Mutating a minibinder against a fungal peptide-methionine (S)-S-oxide reductase

Target sequence: MTERATFAAGCFWGVEKAFQKHFKGDNIKTRVGYIGGIDAHPTYKKVCSGITRHAEALTLEYTPSPTINYPILCEFFYRMHDPTTLNSQGPDRGTQYRSAIFAHSPEQAEIARRVTKEVQETRYGRKKIVTEIVWKEEGSAGDNSGGKGIWAGALKWFDAEEYHQKYLDKNPHGYECPSHFLRW

Starting binder sequence: GFMEVARQLLNVIDKIEEKLHKDSKKFGKYGGALKFLYQSAFRIRKEKKMRRLLRYAERVLKEIESQ

Structure prediction before any mutation:
């Protein structure tokens, strides 16, 4: 049975590369896109303005196994970026580059909080993780309940334009955020 | 003034994006510049800095068009 996880950790080109590389043997399927803002028709230009408050994000489908499950994905998310820089990642500043976990269920939100607490305690000490853990139940705000597409609770996912998909796979020498490296 | 330069700058960046949208190889080479230009265009508050960014954007577009 496939599951879905959605993460924001700065420029989504590097995030997609990091997850695809690490979970190569797990046959994950990824898309990069926009979520968490107020615009129903986001474009790269609009999101780069910061006015929509959408995050650049990665959504992935996976089949749970001994090598991949939601706790493992949450831990890897923390390994591959700096979760302590508010509304920025490396050289990229703006709310679109914020650290966030967009849960697809209340169970995912609970797991995300638990993993975050463990990472805070074991890796960051007094340096505060600022990652937003987002879960909004369906029907909590005049949402498009029952609408088509991908949703994280009440939050609609929007695919980024096709030319953004697998950007670093297609362009190995393209821009890669210098903050996207494994810290452990 | 500032608003006219800002309008000109965004028009140039839109042209850059349009060219890169159609050419994956150029998007690899210039995607970082596109990202930097959009980010910077929405943060700069001074006309002199905006004019400097406009000149940079025009050079990038000219390079893209020459290939």
């Amino acid at each position: 049975m496939t599951e879905r996880a959605t993460f924001a950790a700065g420029c989504f080109w590097g995030v997609e590369k990091a997850f695809q590389k690490h979970f190569k043997g797990d046959n994950i399927k990824t898309r990069v896109g926009y979520i968490g803002g107020i615009d129903a028709h986001p474009t790269y230009k609009k999101v780069c303005s910061g006015i929509t408050r959408h995050a650049e994000a990665l959504t992935l489908e996976y089949t749970p196994s001994p090598t991949i499950n939601y706790p493992i994905l949450c831990e890897f998310f923390y390994r591959m970026h700096d979760p302590t820089t508010l509304n920025s990642q490396g050289p990229d500043r703006g709310t679109q580059y914020r650290s966030a976990i967009f849960a697809h269920s209340p169970e995912q939100a609970e797991i995300a909080r638990r993993v975050t607490k463990e990472v805070q305690e074991t890796r960051y000490g007094r340096k505060k993780i600022v990652t937003e853990i987002v879960w909004k139940e369906e029907g909590s705000a005049g949402d498009n309940s029952g609408g088509k597409g991908i949703w994280a609770g009440a939050l609609k996912w929007f695919d980024a334009e096709e030319y953004h998909q697998k950007y670093l796979d297609k362009n190995p020498h393209g821009y890669e955020c210098p903050s996207h490296f494994l810290r452990w | 003034g500032f608003m006219e330069v800002a309008r000109q700058l965004l028009n140039v960046i839109d042209k850059i994006e349009e060219k890169l949208h159609k050419d994956s190889k150029k998007f690899g080479k210039y995607g970082g510049a596109l990202k930097f230009l959009y980010q910077s265009a929405f943060r700069i508050r001074k006309e002199k800095k905006m004019r400097r960014l406009l000149r940079y954007a025009e050079r990038v577009l000219k390079e893209i068009e020459s290939q």

All structures and binding effects described here were predicted by a model, and none was measured at the bench.

Mutant 1. The mutation p.Gly31Ala, in binder helix 2, scored far below the starting design, which remained the baseline. Glycine had only grazed target Trp13 and Tyr167, whereas alanine packed against both. However, binder Phe27 lost its contact with Trp13 and its backbone hydrogen bond to Tyr167, so the added methyl may have disturbed the neighbouring fit.

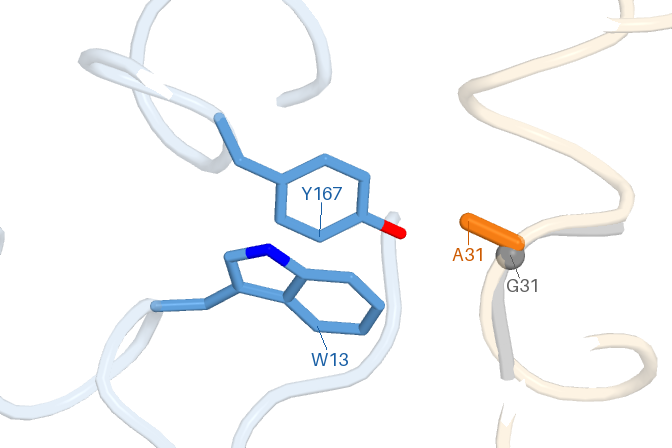
The p.Gly31Ala site with target Trp13 and Tyr167, with the old side chain in gray, the new in orange and target residues in blue. In every panel, a dashed line is a polar contact in that particular model; a bond that most other predictions lack is treated as absent in the text.

Mutant 2. With p.Gln39Asp, also in helix 2, the binder scored above the baseline, and the mutation was carried forward. Glutamine had hydrogen-bonded to target Asp92 and Tyr97. Aspartate kept the bond and packing with Tyr97 but put a like charge near Asp92. Binder Phe42 gained contact with target Cys48, while Phe27 lost its backbone bond to target Tyr167. A carboxylate may accept the tyrosine's hydrogen bond better, though these mixed changes did not clearly explain the gain.

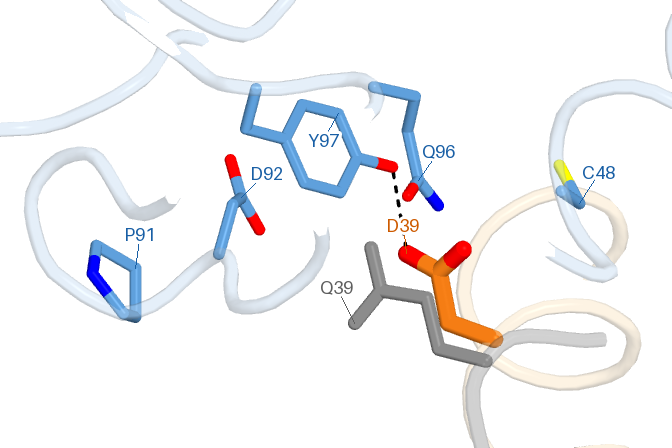
The p.Gln39Asp site with target Cys48, Asp92, Gln96 and Tyr97.

Mutant 3. In helix 1, p.Asp14Ile scored far below the baseline. Aspartate had packed against target Lys45 and formed a salt bridge with it. Isoleucine cannot pair with that charge, and the model could no longer place the binder reliably, suggesting that the bridge helped anchor this helix.

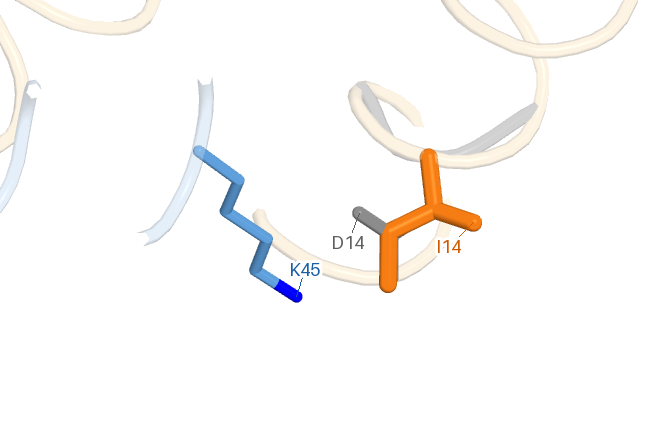
The p.Asp14Ile variant overlaid on the earlier pose, beside target Lys45.

Mutant 4. Substituting p.Phe42Gln in helix 2 sent the score far below the baseline. The ring had rested on target Lys45, Cys48 and Ser49, and with glutamine no convincing binding arrangement emerged. A flexible polar side chain was probably a poor replacement for that broad, nonpolar face.

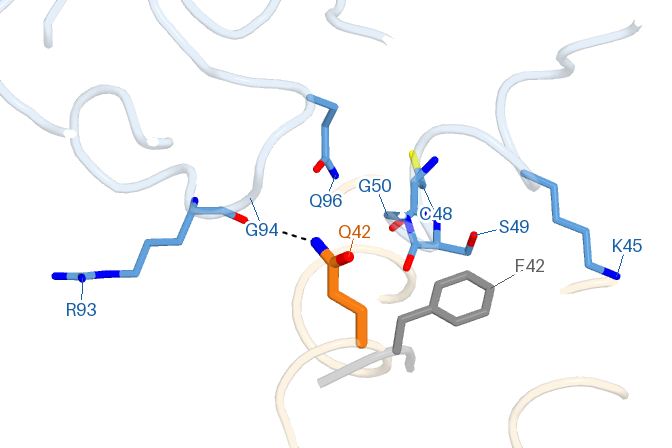
The p.Phe42Gln site with target residues including Lys45, Cys48 and Ser49.

Mutant 5. The helix 1 mutation p.Leu10Met scored about level with the baseline and was not kept. Leucine had made no consistent contact with the target, and methionine only brushed target Lys45. Exchanging similar hydrophobic residues at the rim apparently mattered little.

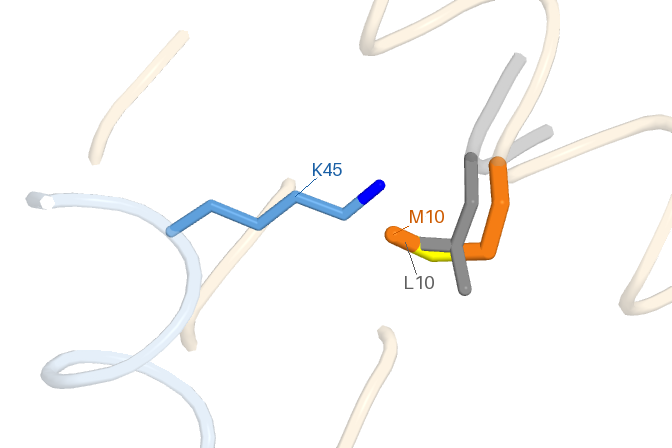
The p.Leu10Met site with target Lys45.

Mutant 6. Further along helix 1, p.Glu17Ile scored below the baseline. Glutamate had hydrogen-bonded to target Tyr163 while sitting near the like charge of target Glu161. Isoleucine removed that charge and packed on Tyr163, but could not supply the hydrogen bond, which seemed to be worth more.

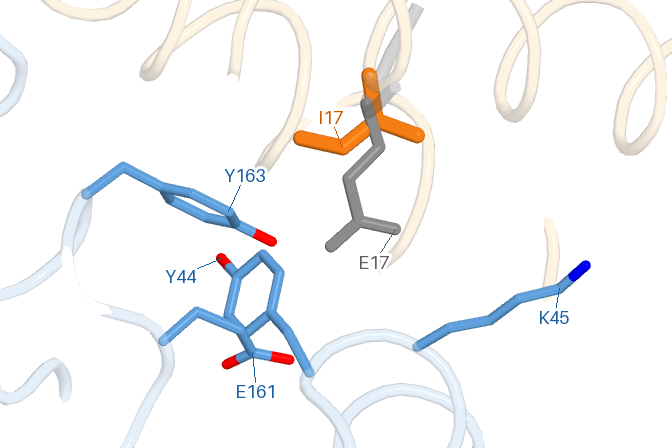
The p.Glu17Ile site with target Tyr44, Lys45, Glu161 and Tyr163.

Mutant 7. For p.Lys35Arg, in helix 2, the score fell far below the baseline. Lysine had packed among target Cys11, Trp13, Tyr97 and Tyr175 and formed a salt bridge with Asp92. Arginine retained all of this and added a hydrogen bond to Tyr97, so the contacts did not account for the drop. Its wider guanidinium group may have fitted the pocket less comfortably.

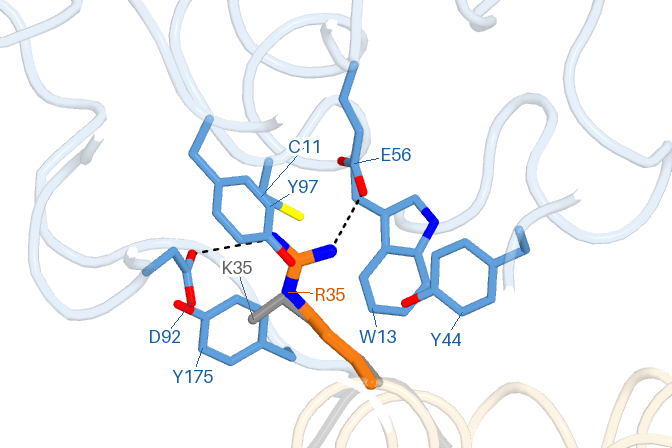
The p.Lys35Arg site with target residues including Cys11, Trp13, Asp92, Tyr97 and Tyr175.

Mutant 8. One turn along, p.Tyr38Asn scored far below the baseline. Tyrosine had spanned target Tyr44, Lys45 and Cys48, but the smaller asparagine reached only Cys48. Binder Phe42 also lost contact with that cysteine. Binder Lys35 gained a hydrogen bond to target Tyr97, which apparently could not offset the missing aromatic packing.

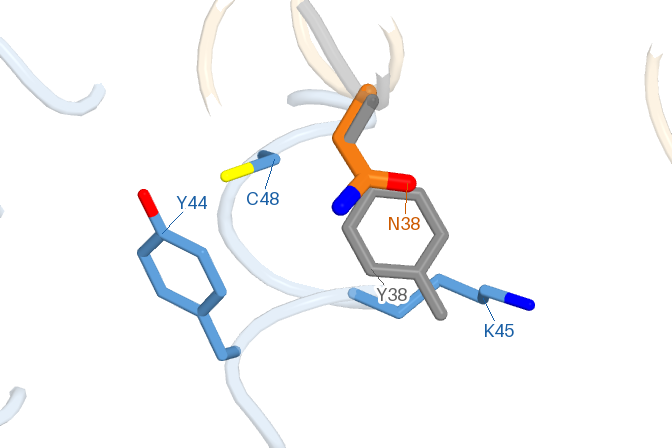
The p.Tyr38Asn site with target Tyr44, Lys45 and Cys48.

Mutant 9. Repeated with Asp39 now in the binder, p.Gly31Ala scored far above the baseline and was carried forward. Where glycine had skimmed target Trp13 and Tyr167, alanine packed against both and against Tyr163. Binder Leu20 and Ser24 gained contact with Tyr163, and binder His21 with target Glu161. In exchange, binder Phe27 left Tyr163 and Tyr167, and binder Gly28 lost its backbone bond to Tyr167. Only position 39 differed from mutant 1, so Asp39 may have permitted a seating in which the methyl fitted among the rings.

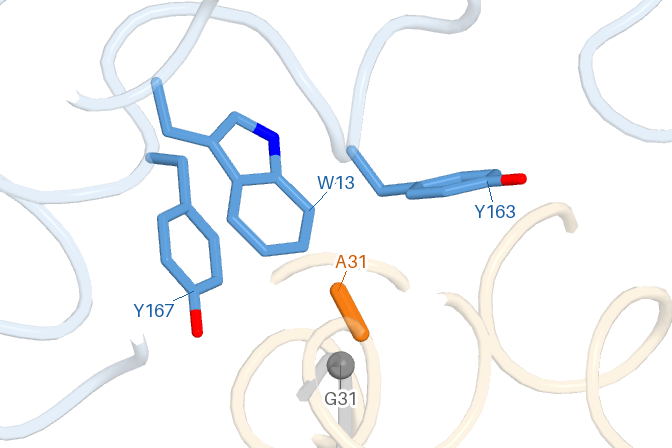
The p.Gly31Ala site with target Trp13, Tyr163 and Tyr167.

Mutant 10. Next door, p.Gly32Asp scored far below the updated baseline. Glycine had lightly touched target Trp13 and Tyr167, whereas aspartate found no stable partner and the binder shifted. Binder Glu17 stopped packing on target Tyr163, binder Leu34 left target Tyr44, and binder Lys29 lost its backbone bond to target Asn171. A charged side chain probably could not be accommodated so near the aromatic rings.

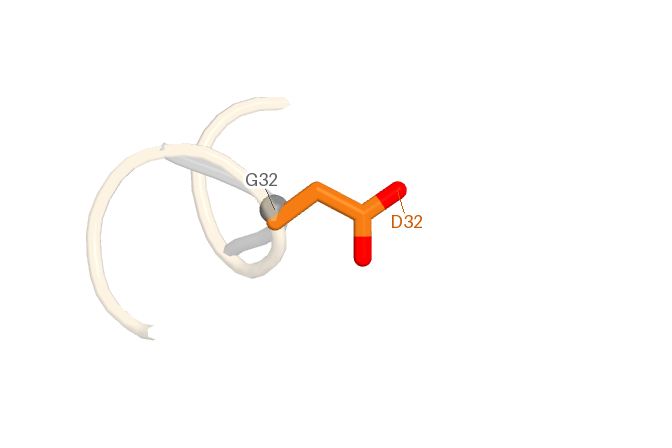
The p.Gly32Asp site, with the old binder overlaid on the new pose and no target residue close enough to draw.

Mutant 11. The mutation p.Asp39Asn scored far below the baseline. Asparagine kept aspartate's interactions with target Tyr97, removed the like charge near Asp92, and added packing on Cys48 and a hydrogen bond to Gln96. Elsewhere, binder Asp14 gained packing on target Lys45 and Phe27 returned to target Tyr163 and Tyr167, but the contacts gained by binder Leu20, His21 and Ser24 vanished. Since glutamine had also ranked lower, the carboxylate itself seemed to matter, perhaps by influencing how the binder sat.

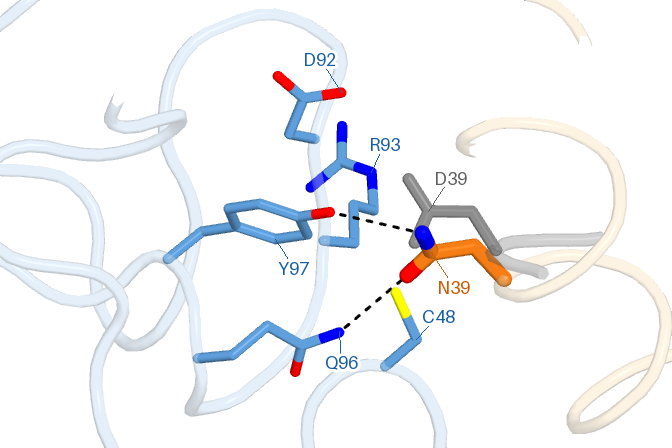
The p.Asp39Asn site with target Cys48, Asp92, Arg93, Gln96 and Tyr97.

Mutant 12. Introducing p.Lys35Trp left the score far below the baseline. Lysine had occupied the aromatic pocket and paired with target Asp92, while the tryptophan variant had no dependable placement. Tryptophan lacks the charge and, like arginine, is bulkier, so the pocket appeared to prefer a slim, positive side chain.

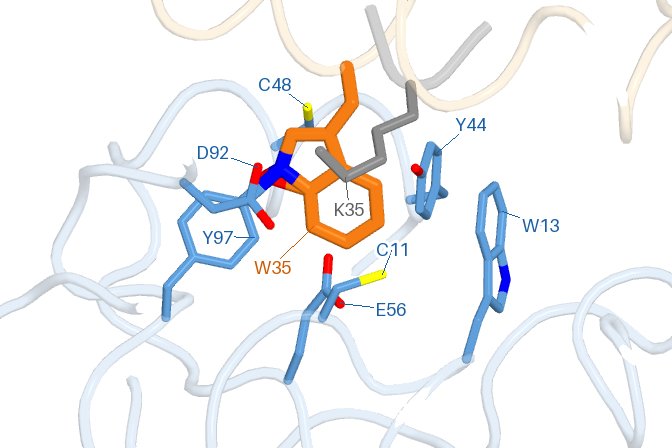
The p.Lys35Trp site with target residues including Cys11, Trp13, Asp92 and Tyr97.

Mutant 13. Back in helix 1, p.Glu17Pro scored far below the baseline. Glutamate had both packed on and hydrogen-bonded to target Tyr163, but proline made no lasting contact. Binder Leu20, His21 and Ser24 lost their contacts too, although Asp14 gained packing on target Lys45 and Phe27 on Tyr163. Besides removing the hydrogen bond, proline may have distorted the helix.

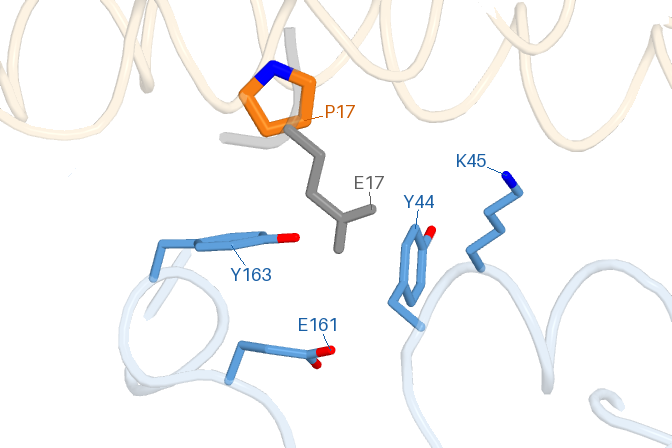
The p.Glu17Pro site with target Tyr44, Lys45, Glu161 and Tyr163.

Mutant 14. At the same position, p.Glu17Val came in far below the baseline. Valine kept none of glutamate's contacts, and binder Leu20, His21 and Ser24 again disengaged, while binder Phe27 and Gly28 regained contacts with target Tyr163 and Tyr167, respectively. All three replacements lacked the hydrogen bond to Tyr163, making its loss the likeliest shared cause.

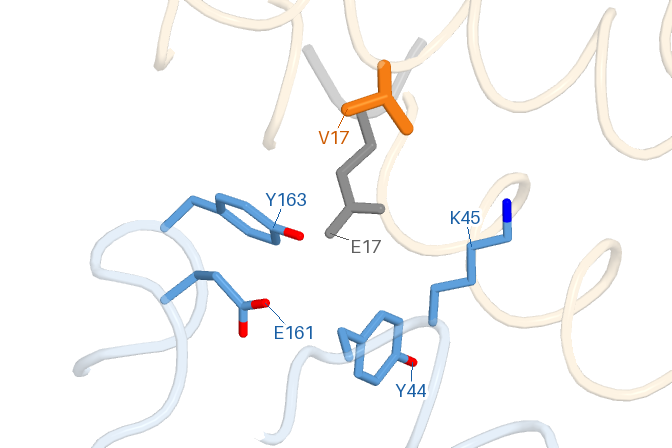
The p.Glu17Val site with target Tyr44, Lys45, Glu161 and Tyr163.

Mutant 15. In helix 2, p.Leu34Glu scored far below the baseline. Leucine had nestled against target Tyr44 and Tyr163, and with glutamate the model found no trustworthy complex. Burying a charge against those two rings was presumably costly.

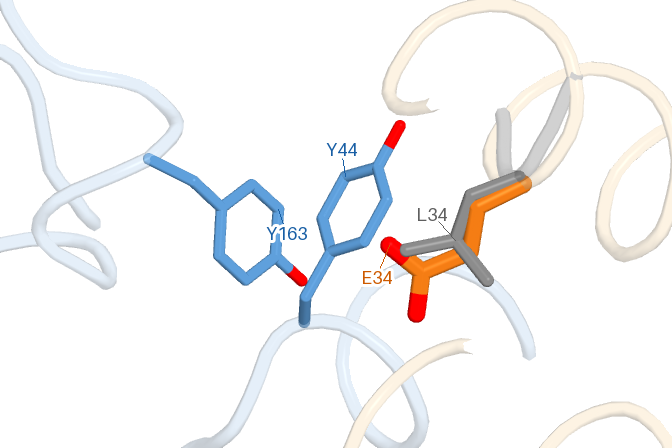
The p.Leu34Glu variant overlaid on the earlier pose, beside target Tyr44 and Tyr163.

Mutant 16. The score for p.Ala31Ile was roughly even with the baseline, so alanine stayed. Isoleucine packed on the same target residues, Trp13, Tyr163 and Tyr167, while binder Leu20 lost contact with Tyr163 and binder Lys29 lost its backbone bond to target Asn171. The extra bulk seemed tolerated but brought no advantage.

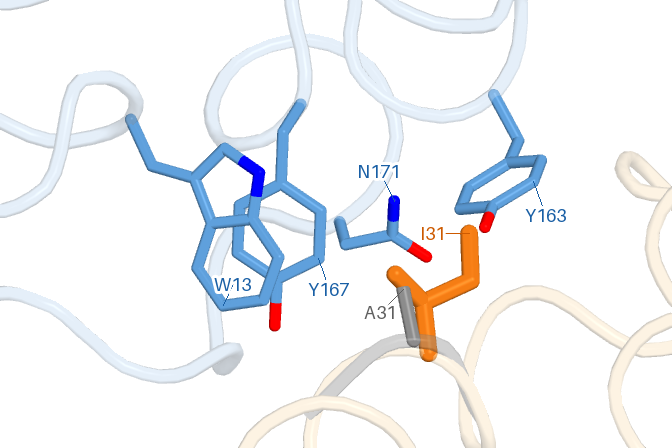
The p.Ala31Ile site with target Trp13, Tyr163, Tyr167 and Asn171.

The best design overall was mutant 9, carrying p.Gln39Asp and p.Gly31Ala. It scored far above the starting design, and its interface was predicted with confidence.

Final binder sequence: GFMEVARQLLNVIDKIEEKLHKDSKKFGKYAGALKFLYDSAFRIRKEKKMRRLLRYAERVLKEIESQ

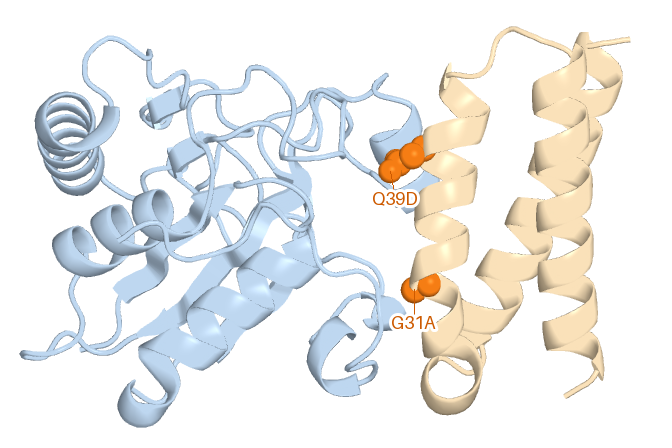
The final complex, with the target in pale blue, the binder in pale orange and the side chains that differ from the start as orange spheres.

Against this target, the predictions favored a binder whose helix 2 carried most of the interface. They preferred Lys35 in the pocket by target Trp13 and Asp92, hydrophobic Leu34 against target Tyr44 and Tyr163, and aromatic Tyr38 and Phe42 over the target helix bearing Cys48. At binder position 39, aspartate beside target Tyr97 outranked both amides. Position 31 suited alanine or isoleucine against the target's aromatic cluster with Asp39 present, whereas alanine fared poorly with Gln39. On binder helix 1, the model favored two acids: Asp14 for target Lys45 and Glu17 for target Tyr163.

The predictions disfavored bulkier residues at binder position 35, acids at 32 or 34, polar amides at 38 or 42, and nonpolar replacements at 14 or 17. Removing a nearby like charge, as at 17 and 39, did not improve predicted binding.